# Nanobody interface design against a winged helix DNA-binding domain protein

The target is a winged helix DNA-binding domain-containing protein from Actinomycetes.

Target sequence: MGSDARFDESIHAPTRLRLCALLRPVDYAEFSTITATLAVSEANLSKTIKNLVDLGYVATSKETSPDRPDSRRRTNVSLTGRGRLAFDRHLAALQDLADSSRVDAIPTAPPPVP

Starting nanobody, numbered sequentially: QVQLQESGGGLVQAGGSLRLSCAASGSTDSFDIMGWYRQAPGKEREFVATIVNERFTDYADSVKGRFTISRDNAKNTVYLQMNSLKPEDTAVYYCAVAGFGDIRDPSSYPYWGQGTQVTVSS

Predicted complex (target, then binder):
């Protein structure tokens, strides 16, 4: 078992999990790049980011353009240290599950026969 | 339960350099975001630079290319290297820390230092 495995329901949801996986190897990603990479709507991504911010797993940098007051803004998204740790623990838990499903984990006792 | 101590402010001629430091102490488990804001007399406090962990840095447009933020996580200390200083950089500089949130929104920061004065003479 590598690190402390700990399944985290809050990041196991499909879009949350995929976002954490995308952010884990990089320092940050732009919002528009994330929508394109994950093929999710802007509304879905915004809600996902907000949920992860509320959990303490994500930090953002939101710029607003003074020339375009309510349309264009740049948002960069990054995992926090807490977020990286939670994701790594979650992956370790998934790895443990995968290991327990391997062929050599099959019980040696034969099943009962009717 | 968090205390922030800024140092390194002072008086410098235009074109000069200063290095600010901010040491964080106390309950520091959630100091993923460390940053600098500044406030000149009669103006609102403004974002200067922030670093998330040691990886993601962001800067106000007015300081890009002149200021560099860095941190030493073993010491829980954030630094701001200020080069090519201009009279417009004159302000009280505040250190701030947070565990998460929007790094450009001062309301995301529950903890602030008392500030250090930087004065740039022409």
């Amino acid at each position: 078992m590598g690190s402390d495995a700990r399944f985290d329901e809050s990041i196991h949801a499909p879009t949350r999990l995929r976002l954490c996986a995308l952010l884990r190897p990089v320092d940050y990603a732009e919002f528009s790049t994330i929508t394109a990479t994950l093929a999710v709507s802007e509304a879905n991504l915004s809600k996902t980011i907000k949920n992860l911010v509320d959990l303490g797993y994500v930090a953002t940098s939101k710029e607003t353009s003074p020339d375009r007051p309510d349309s264009r803004r740049r948002t960069n998204v990054s995992l926090t240290g807490r977020g990286r740790l939670a994701f790594d623990r979650h992956l370790a838990a998934l790895q443990d599950l995968a290991d327990s499903s391997r062929v050599d984990a099959i019980p040696t006792a034969p099943p009962p026969v009717p | 339960q968090v205390q922030l101590q800024e140092s390194g402010g002072g008086l410098v001629q235009a074109g000069g350099s200063l290095r600010l430091s901010c040491a964080a102490s106390g309950s520091t488990d959630s100091f993923d975001i460390m940053g600098w804001y500044r406030q000149a007399p009669g103006k609102e406090r403004e974002f200067v630079a922030t670093i998330v962990n040691e990886r993601f840095t962001d800067y106000a447009d007015s300081v890009k290319g002149r200021f560099t933020i860095s941190r030493d996580n073993a010491k829980n200390t954030v630094y701001l290297q200020m080069n090519s200083l201009k009279p417009e950089d004159t302000a009280v500089y505040y250190c701030a820390v947070a565990g998460f949130g929007d790094i450009r929104d001062p309301s995301s920061y529950p903890y602030w230092g008392q500030g250090t004065q930087v004065t740039v003479s022409s």

All structures and binding changes here are a computational model's predictions, not measurements.

## CDR2 and CDR3 near the target's S61

The first candidate makes F56L in the binder's CDR2, where the phenylalanine rests against target Y28, S61 and N76. Predicted affinity falls sharply. The model cannot place this variant reliably, but leucine may be too small to cover the surface the ring spans.

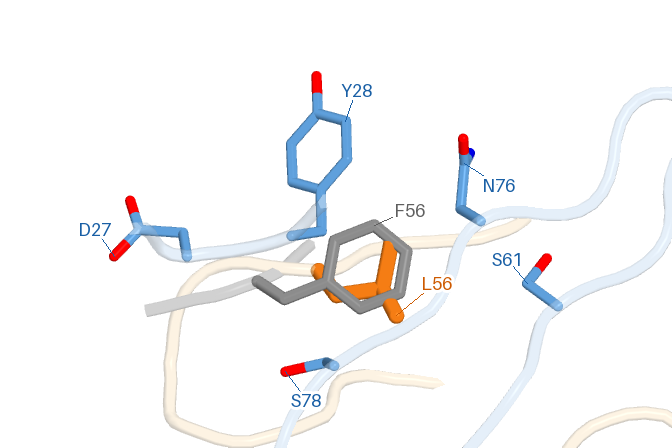
F56L beside target Y28, S61 and N76, with the old side chain gray, the new one orange and target residues blue. Dashes in these pictures mark polar contacts in a single prediction; the discussion ignores those that don't recur across predictions.

D58S/R104N changes two binder residues that hydrogen-bond to target S61. R104, in CDR3, also forms a salt bridge with target E63, a charge that D58 sits near. The candidate is expected to be a much weaker binder. Its placement is uncertain; losing the salt bridge is a plausible cause, though the substitutions cannot be separated.

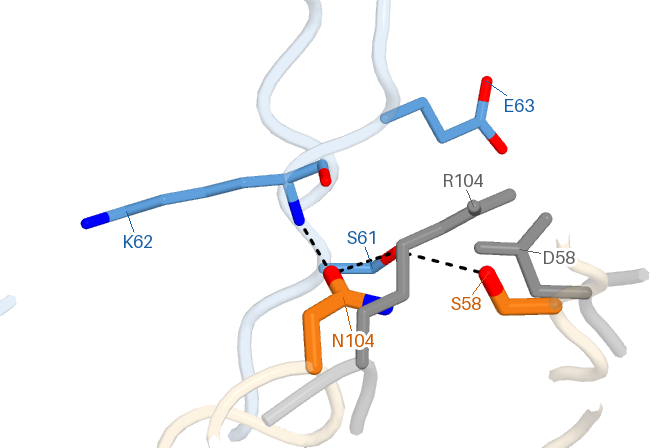
D58S/R104N with target S61, K62 and E63.

## The loops facing the target's helices and strands

F100S replaces a CDR3 ring lying against target V53 and G56. Predicted affinity rises, and this candidate becomes the parent. Serine keeps the G56 contact and hydrogen-bonds to the V53 backbone, suggesting that a small polar group suits this helix end better than a bulky ring.

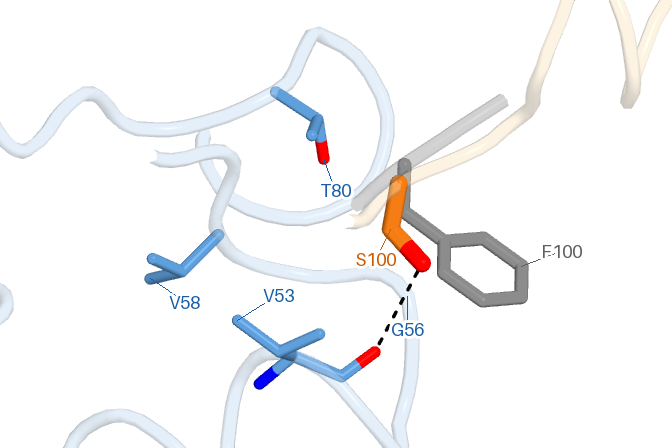
F100S with target V53, G56, V58 and T80.

In CDR1, D32E lengthens an aspartate that touches target T80 and G81 and hydrogen-bonds to the backbone of G81 and R82. The result is inferior by the score. Glutamate keeps those interactions and adds packing against R82, so the contacts do not explain the decline.

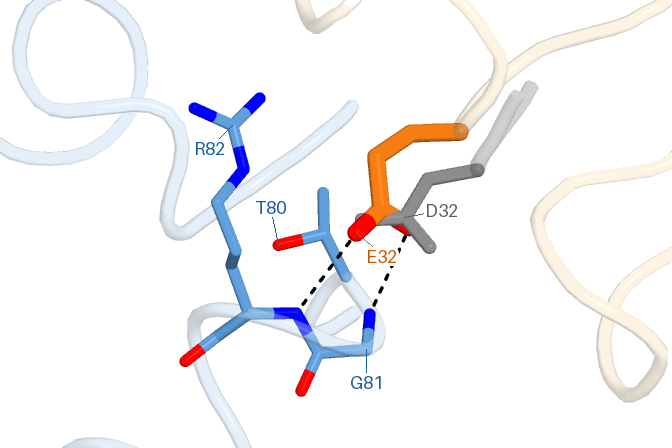
D32E with target T80, G81 and R82.

F56W/G99Q alters the ring contacting target Y28, S61, N76 and S78, along with a CDR3 glycine that only grazes target G56 and T80. This is a better predicted binder, and both substitutions enter the parent. Tryptophan extends the contact to target A59 and T60, while glutamine meets target R82. New hydrogen bonds join binder N53 to the backbone of target L79 and G81, and the binder G101 backbone to that of target V58. Broader aromatic coverage probably helps, but neither substitution is tested alone.

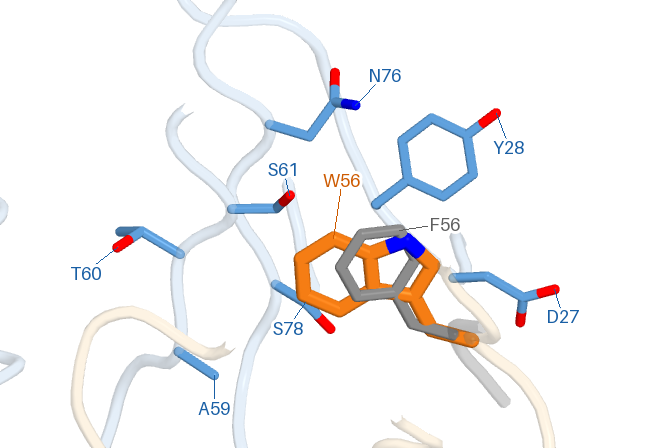
F56W with target Y28, A59, T60, S61, N76 and S78.

S100R/D102E lengthens two CDR3 side chains: S100 bonds to the target's V53 backbone, and D102 touches target K62 and bonds to its backbone. Predicted affinity is far lower. Arginine bonds to the target's D54 backbone instead, and glutamate adds bonds to target T60 and S61. However, the N53 bond to target G81, the G101 bond to target V58 and the R55 contact with target D27 disappear. The longer side chains may gain their contacts by displacing the loops.

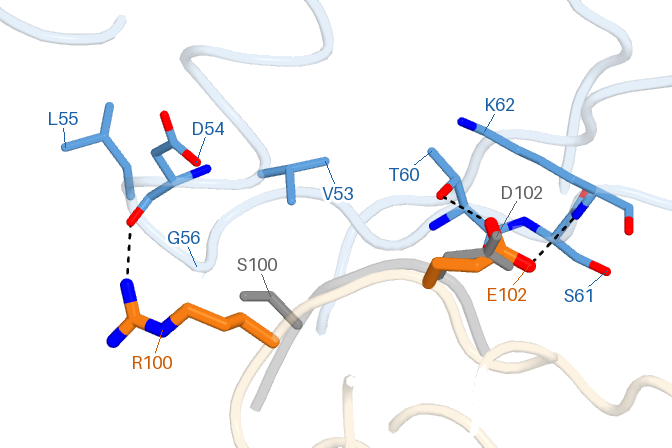
S100R/D102E with target V53, D54, G56, T60, S61 and K62.

## Along the target's V58 to E63

D58S/R104S shortens both binder residues that bond to target S61, including the salt-bridge partner of target E63. The candidate is a far poorer predicted binder. S58 only brushes S61 and E63, and S104 bonds to the target's K62 backbone, apparently a poor exchange for the original interactions.

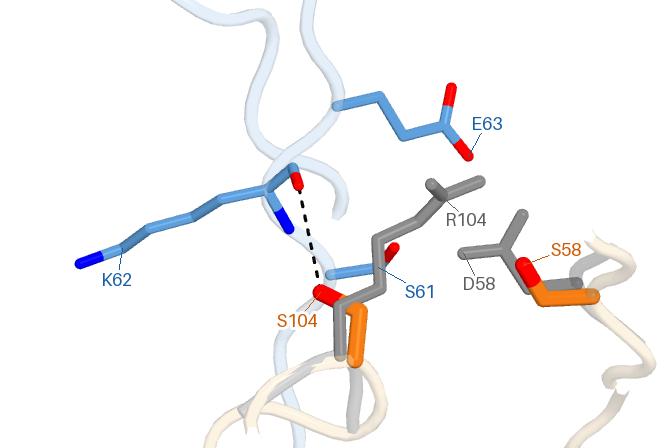
D58S/R104S with target S61, K62 and E63.

R104D alone reverses the charge of the arginine that engages target S61 and E63. Predicted affinity drops steeply. Aspartate still hydrogen-bonds to S61 and adds a bond to the target's K62 backbone, but no longer engages E63. Hydrogen bonds seem unable to replace the charge pairing.

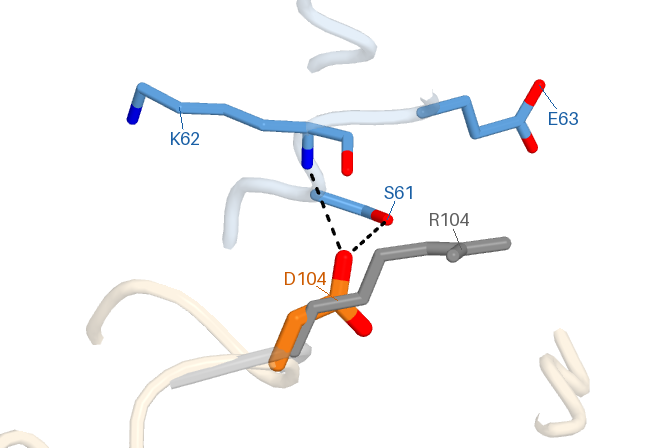
R104D with target S61, K62 and E63.

W56V shrinks the CDR2 residue that covers target Y28, A59 to S61, N76 and S78. A weaker binder is expected. Valine reaches only target D27. Although binder Q99 gains a hydrogen bond to target R82, binder V52 leaves target A59 and G101 loses its bond to target V58. Together with F56L, this suggests that the site needs a broad aromatic face.

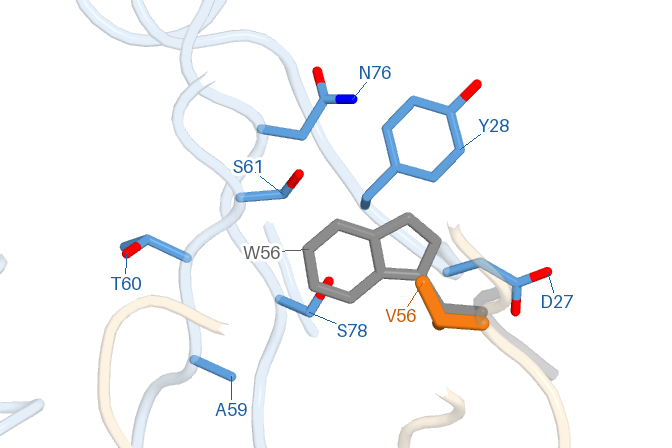
W56V with target D27, Y28, A59, T60, S61, N76 and S78.

G101I adds a branched side chain to a CDR3 glycine whose backbone hydrogen-bonds to that of target V58 and T60. The candidate is greatly inferior by the score, and no dependable binding geometry emerges. Pairing this closely with a target strand may require glycine's small size or conformational freedom.

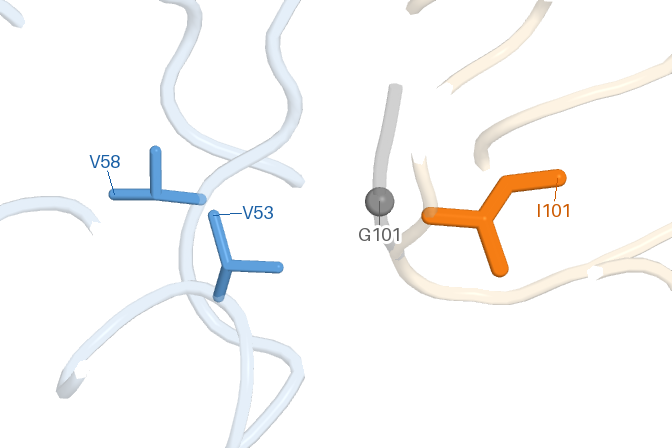
G101I with target V53 and V58.

R104M puts a long, neutral side chain in place of the arginine bonded to target S61 and E63. Predicted affinity is much lower. Methionine still lies against E63 but makes neither the salt bridge nor the S61 bond. Length alone appears insufficient, and the salt bridge is missing from every modelled replacement here.

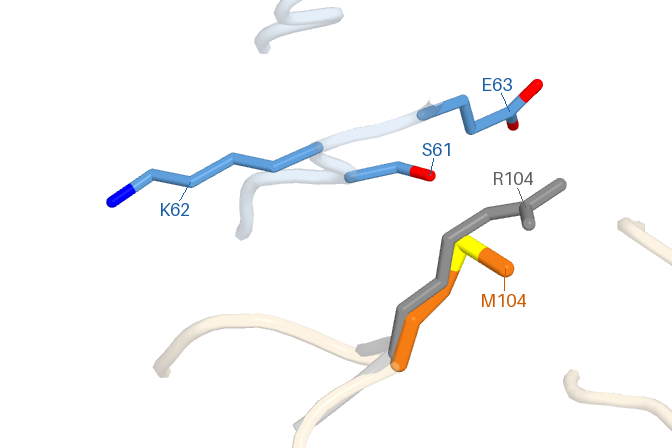
R104M with target S61, K62 and E63.

## The CDR2 turn and the middle of CDR3

R55K exchanges one positive residue for another where CDR2 touches target D27. Predicted affinity is essentially unchanged, and the parent keeps arginine. Lysine preserves the D27 contact while sitting near the like-charged target R84, so either long, basic side chain seems acceptable.

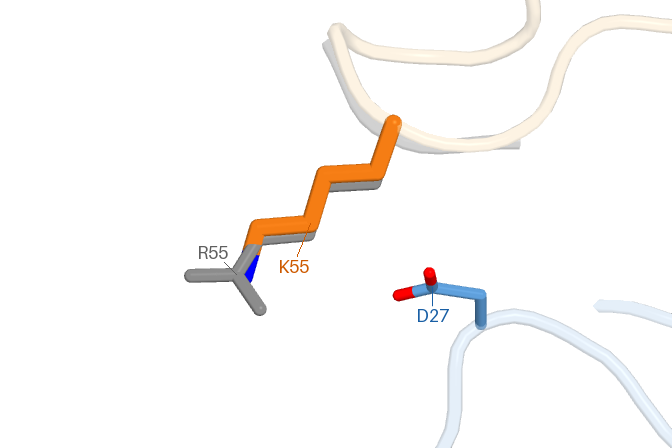
R55K with target D27.

N53A/D102Y replaces the CDR2 asparagine bonded to the backbone of target L79 and G81, and the CDR3 aspartate that touches target K62 and bonds to its backbone. The candidate is expected to be a stronger binder and becomes the parent. Alanine makes no lasting target contact, whereas tyrosine lies across target V53, T60, K62 and T64. Binder R55 now bonds to the target's L79 backbone, W56 bonds to target S78, and I103 leans on target T60. Meanwhile, D32 loses its packing with target G81 and its bond to R82, and V52 leaves target A59. Tyrosine's wider coverage may outweigh these losses, but alanine could also help by letting CDR2 resettle.

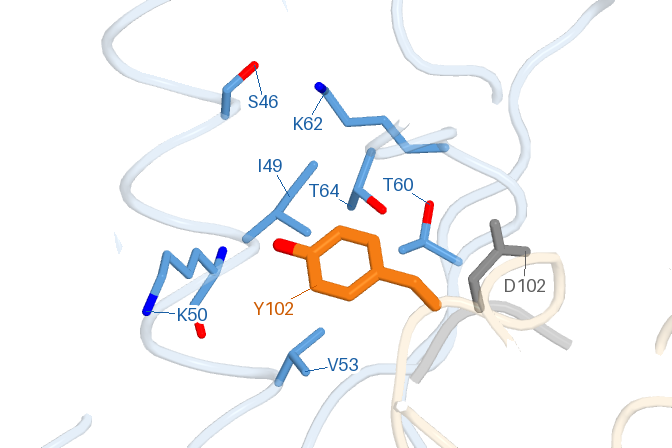
D102Y with target V53, T60, K62 and T64.

W56F/S100G trims two binder residues. W56 contacts target Y28, T60, S61 and N76 and bonds to S78, while S100 touches target G56 and bonds to the V53 backbone. Predicted affinity falls a long way. Both hydrogen bonds vanish, glycine makes only faint contact, and the binder shifts. D32 and V52 recover their earlier contacts, but R55 loses its bond to target L79 and Y102 leaves target K62 and T64. Either substitution, or both, could be unseating the loops.

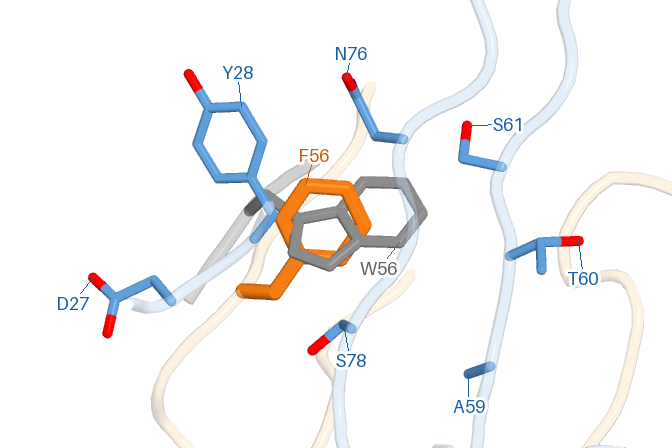
W56F with target Y28, T60, S61, N76 and S78.

G101Q/I103L changes the CDR3 residues that pair backbone to backbone with the target: G101 with V58 and T60, and I103 with T60. I103 also nestles against target T60 and S61. This is a much poorer predicted binder, for which the model finds no trustworthy arrangement. As with G101I, a side chain at 101 may obstruct the pairing; leucine's own effect is unknown.

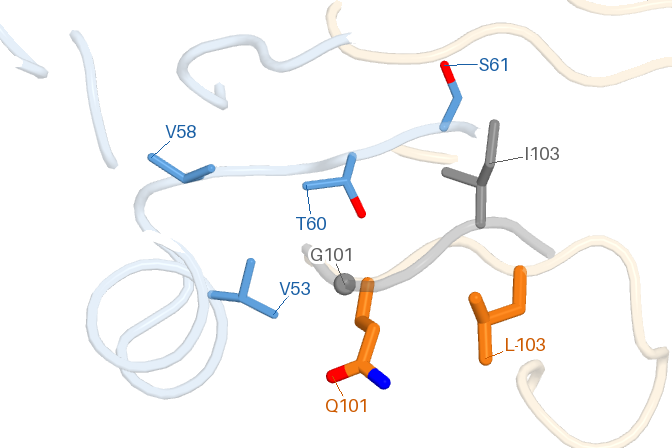
G101Q/I103L with target V53, V58, T60 and S61.

R55L/S100Q replaces the binder arginine that touches target D27 and R84 and bonds to the L79 backbone, along with the serine bonded to the target's V53 backbone. By the score, the candidate is far inferior. Its binding geometry is unresolved. Leucine cannot make arginine's side-chain hydrogen bonds, and glutamine may be too long for its site, but neither explanation is isolated.

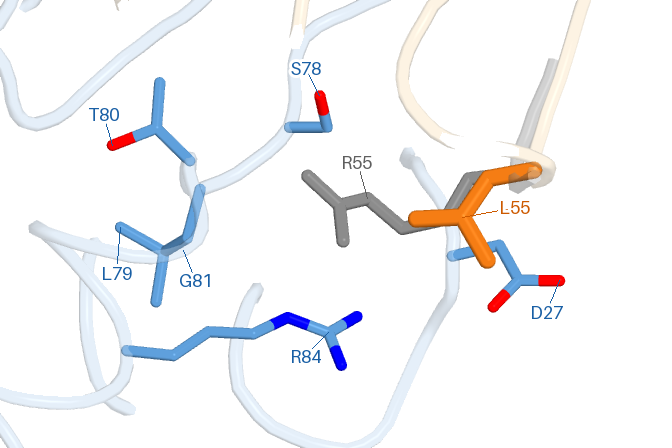
R55L, laid onto the parent's pose, with target D27, L79 and R84.

## What the target wants

The best design carries N53A/F56W/G99Q/F100S/D102Y. Its predicted affinity is far higher than that of the starting nanobody, and its interface is modelled with confidence.

Final sequence: QVQLQESGGGLVQAGGSLRLSCAASGSTDSFDIMGWYRQAPGKEREFVATIVAERWTDYADSVKGRFTISRDNAKNTVYLQMNSLKPEDTAVYYCAVAQSGYIRDPSSYPYWGQGTQVTVSS

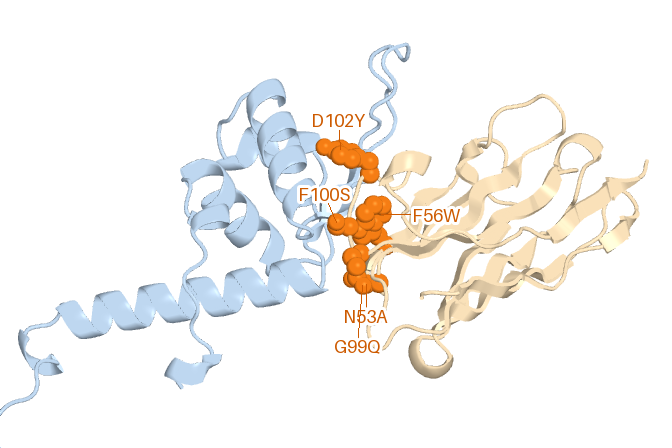
The final complex, with the target pale blue, the binder pale orange and the side chains that differ from the start as orange spheres.

The predictions favor a CDR3 that pairs with the target strand at V58 and T60 through the backbones of G101 and I103, with glycine kept at 101. They also favor arginine at binder position 104, opposite target E63; acidic, neutral and shorter replacements all appear in much weaker predicted binders.

Binder position 56 appears to need a large aromatic against target Y28, S61 and N76, and small aliphatic residues there lower predicted affinity. Position 100 does best with serine, which bonds to the target's V53 backbone. W56 and Y102 supply broad coverage, although each arrives with a second substitution, so their individual benefits remain inferred.

At the edges, the predictions prefer aspartate to glutamate at binder position 32, near target T80 and G81, and accept arginine or lysine at 55, beside target D27. They argue against adding contacts at the expense of the strand pairing or the E63 salt bridge.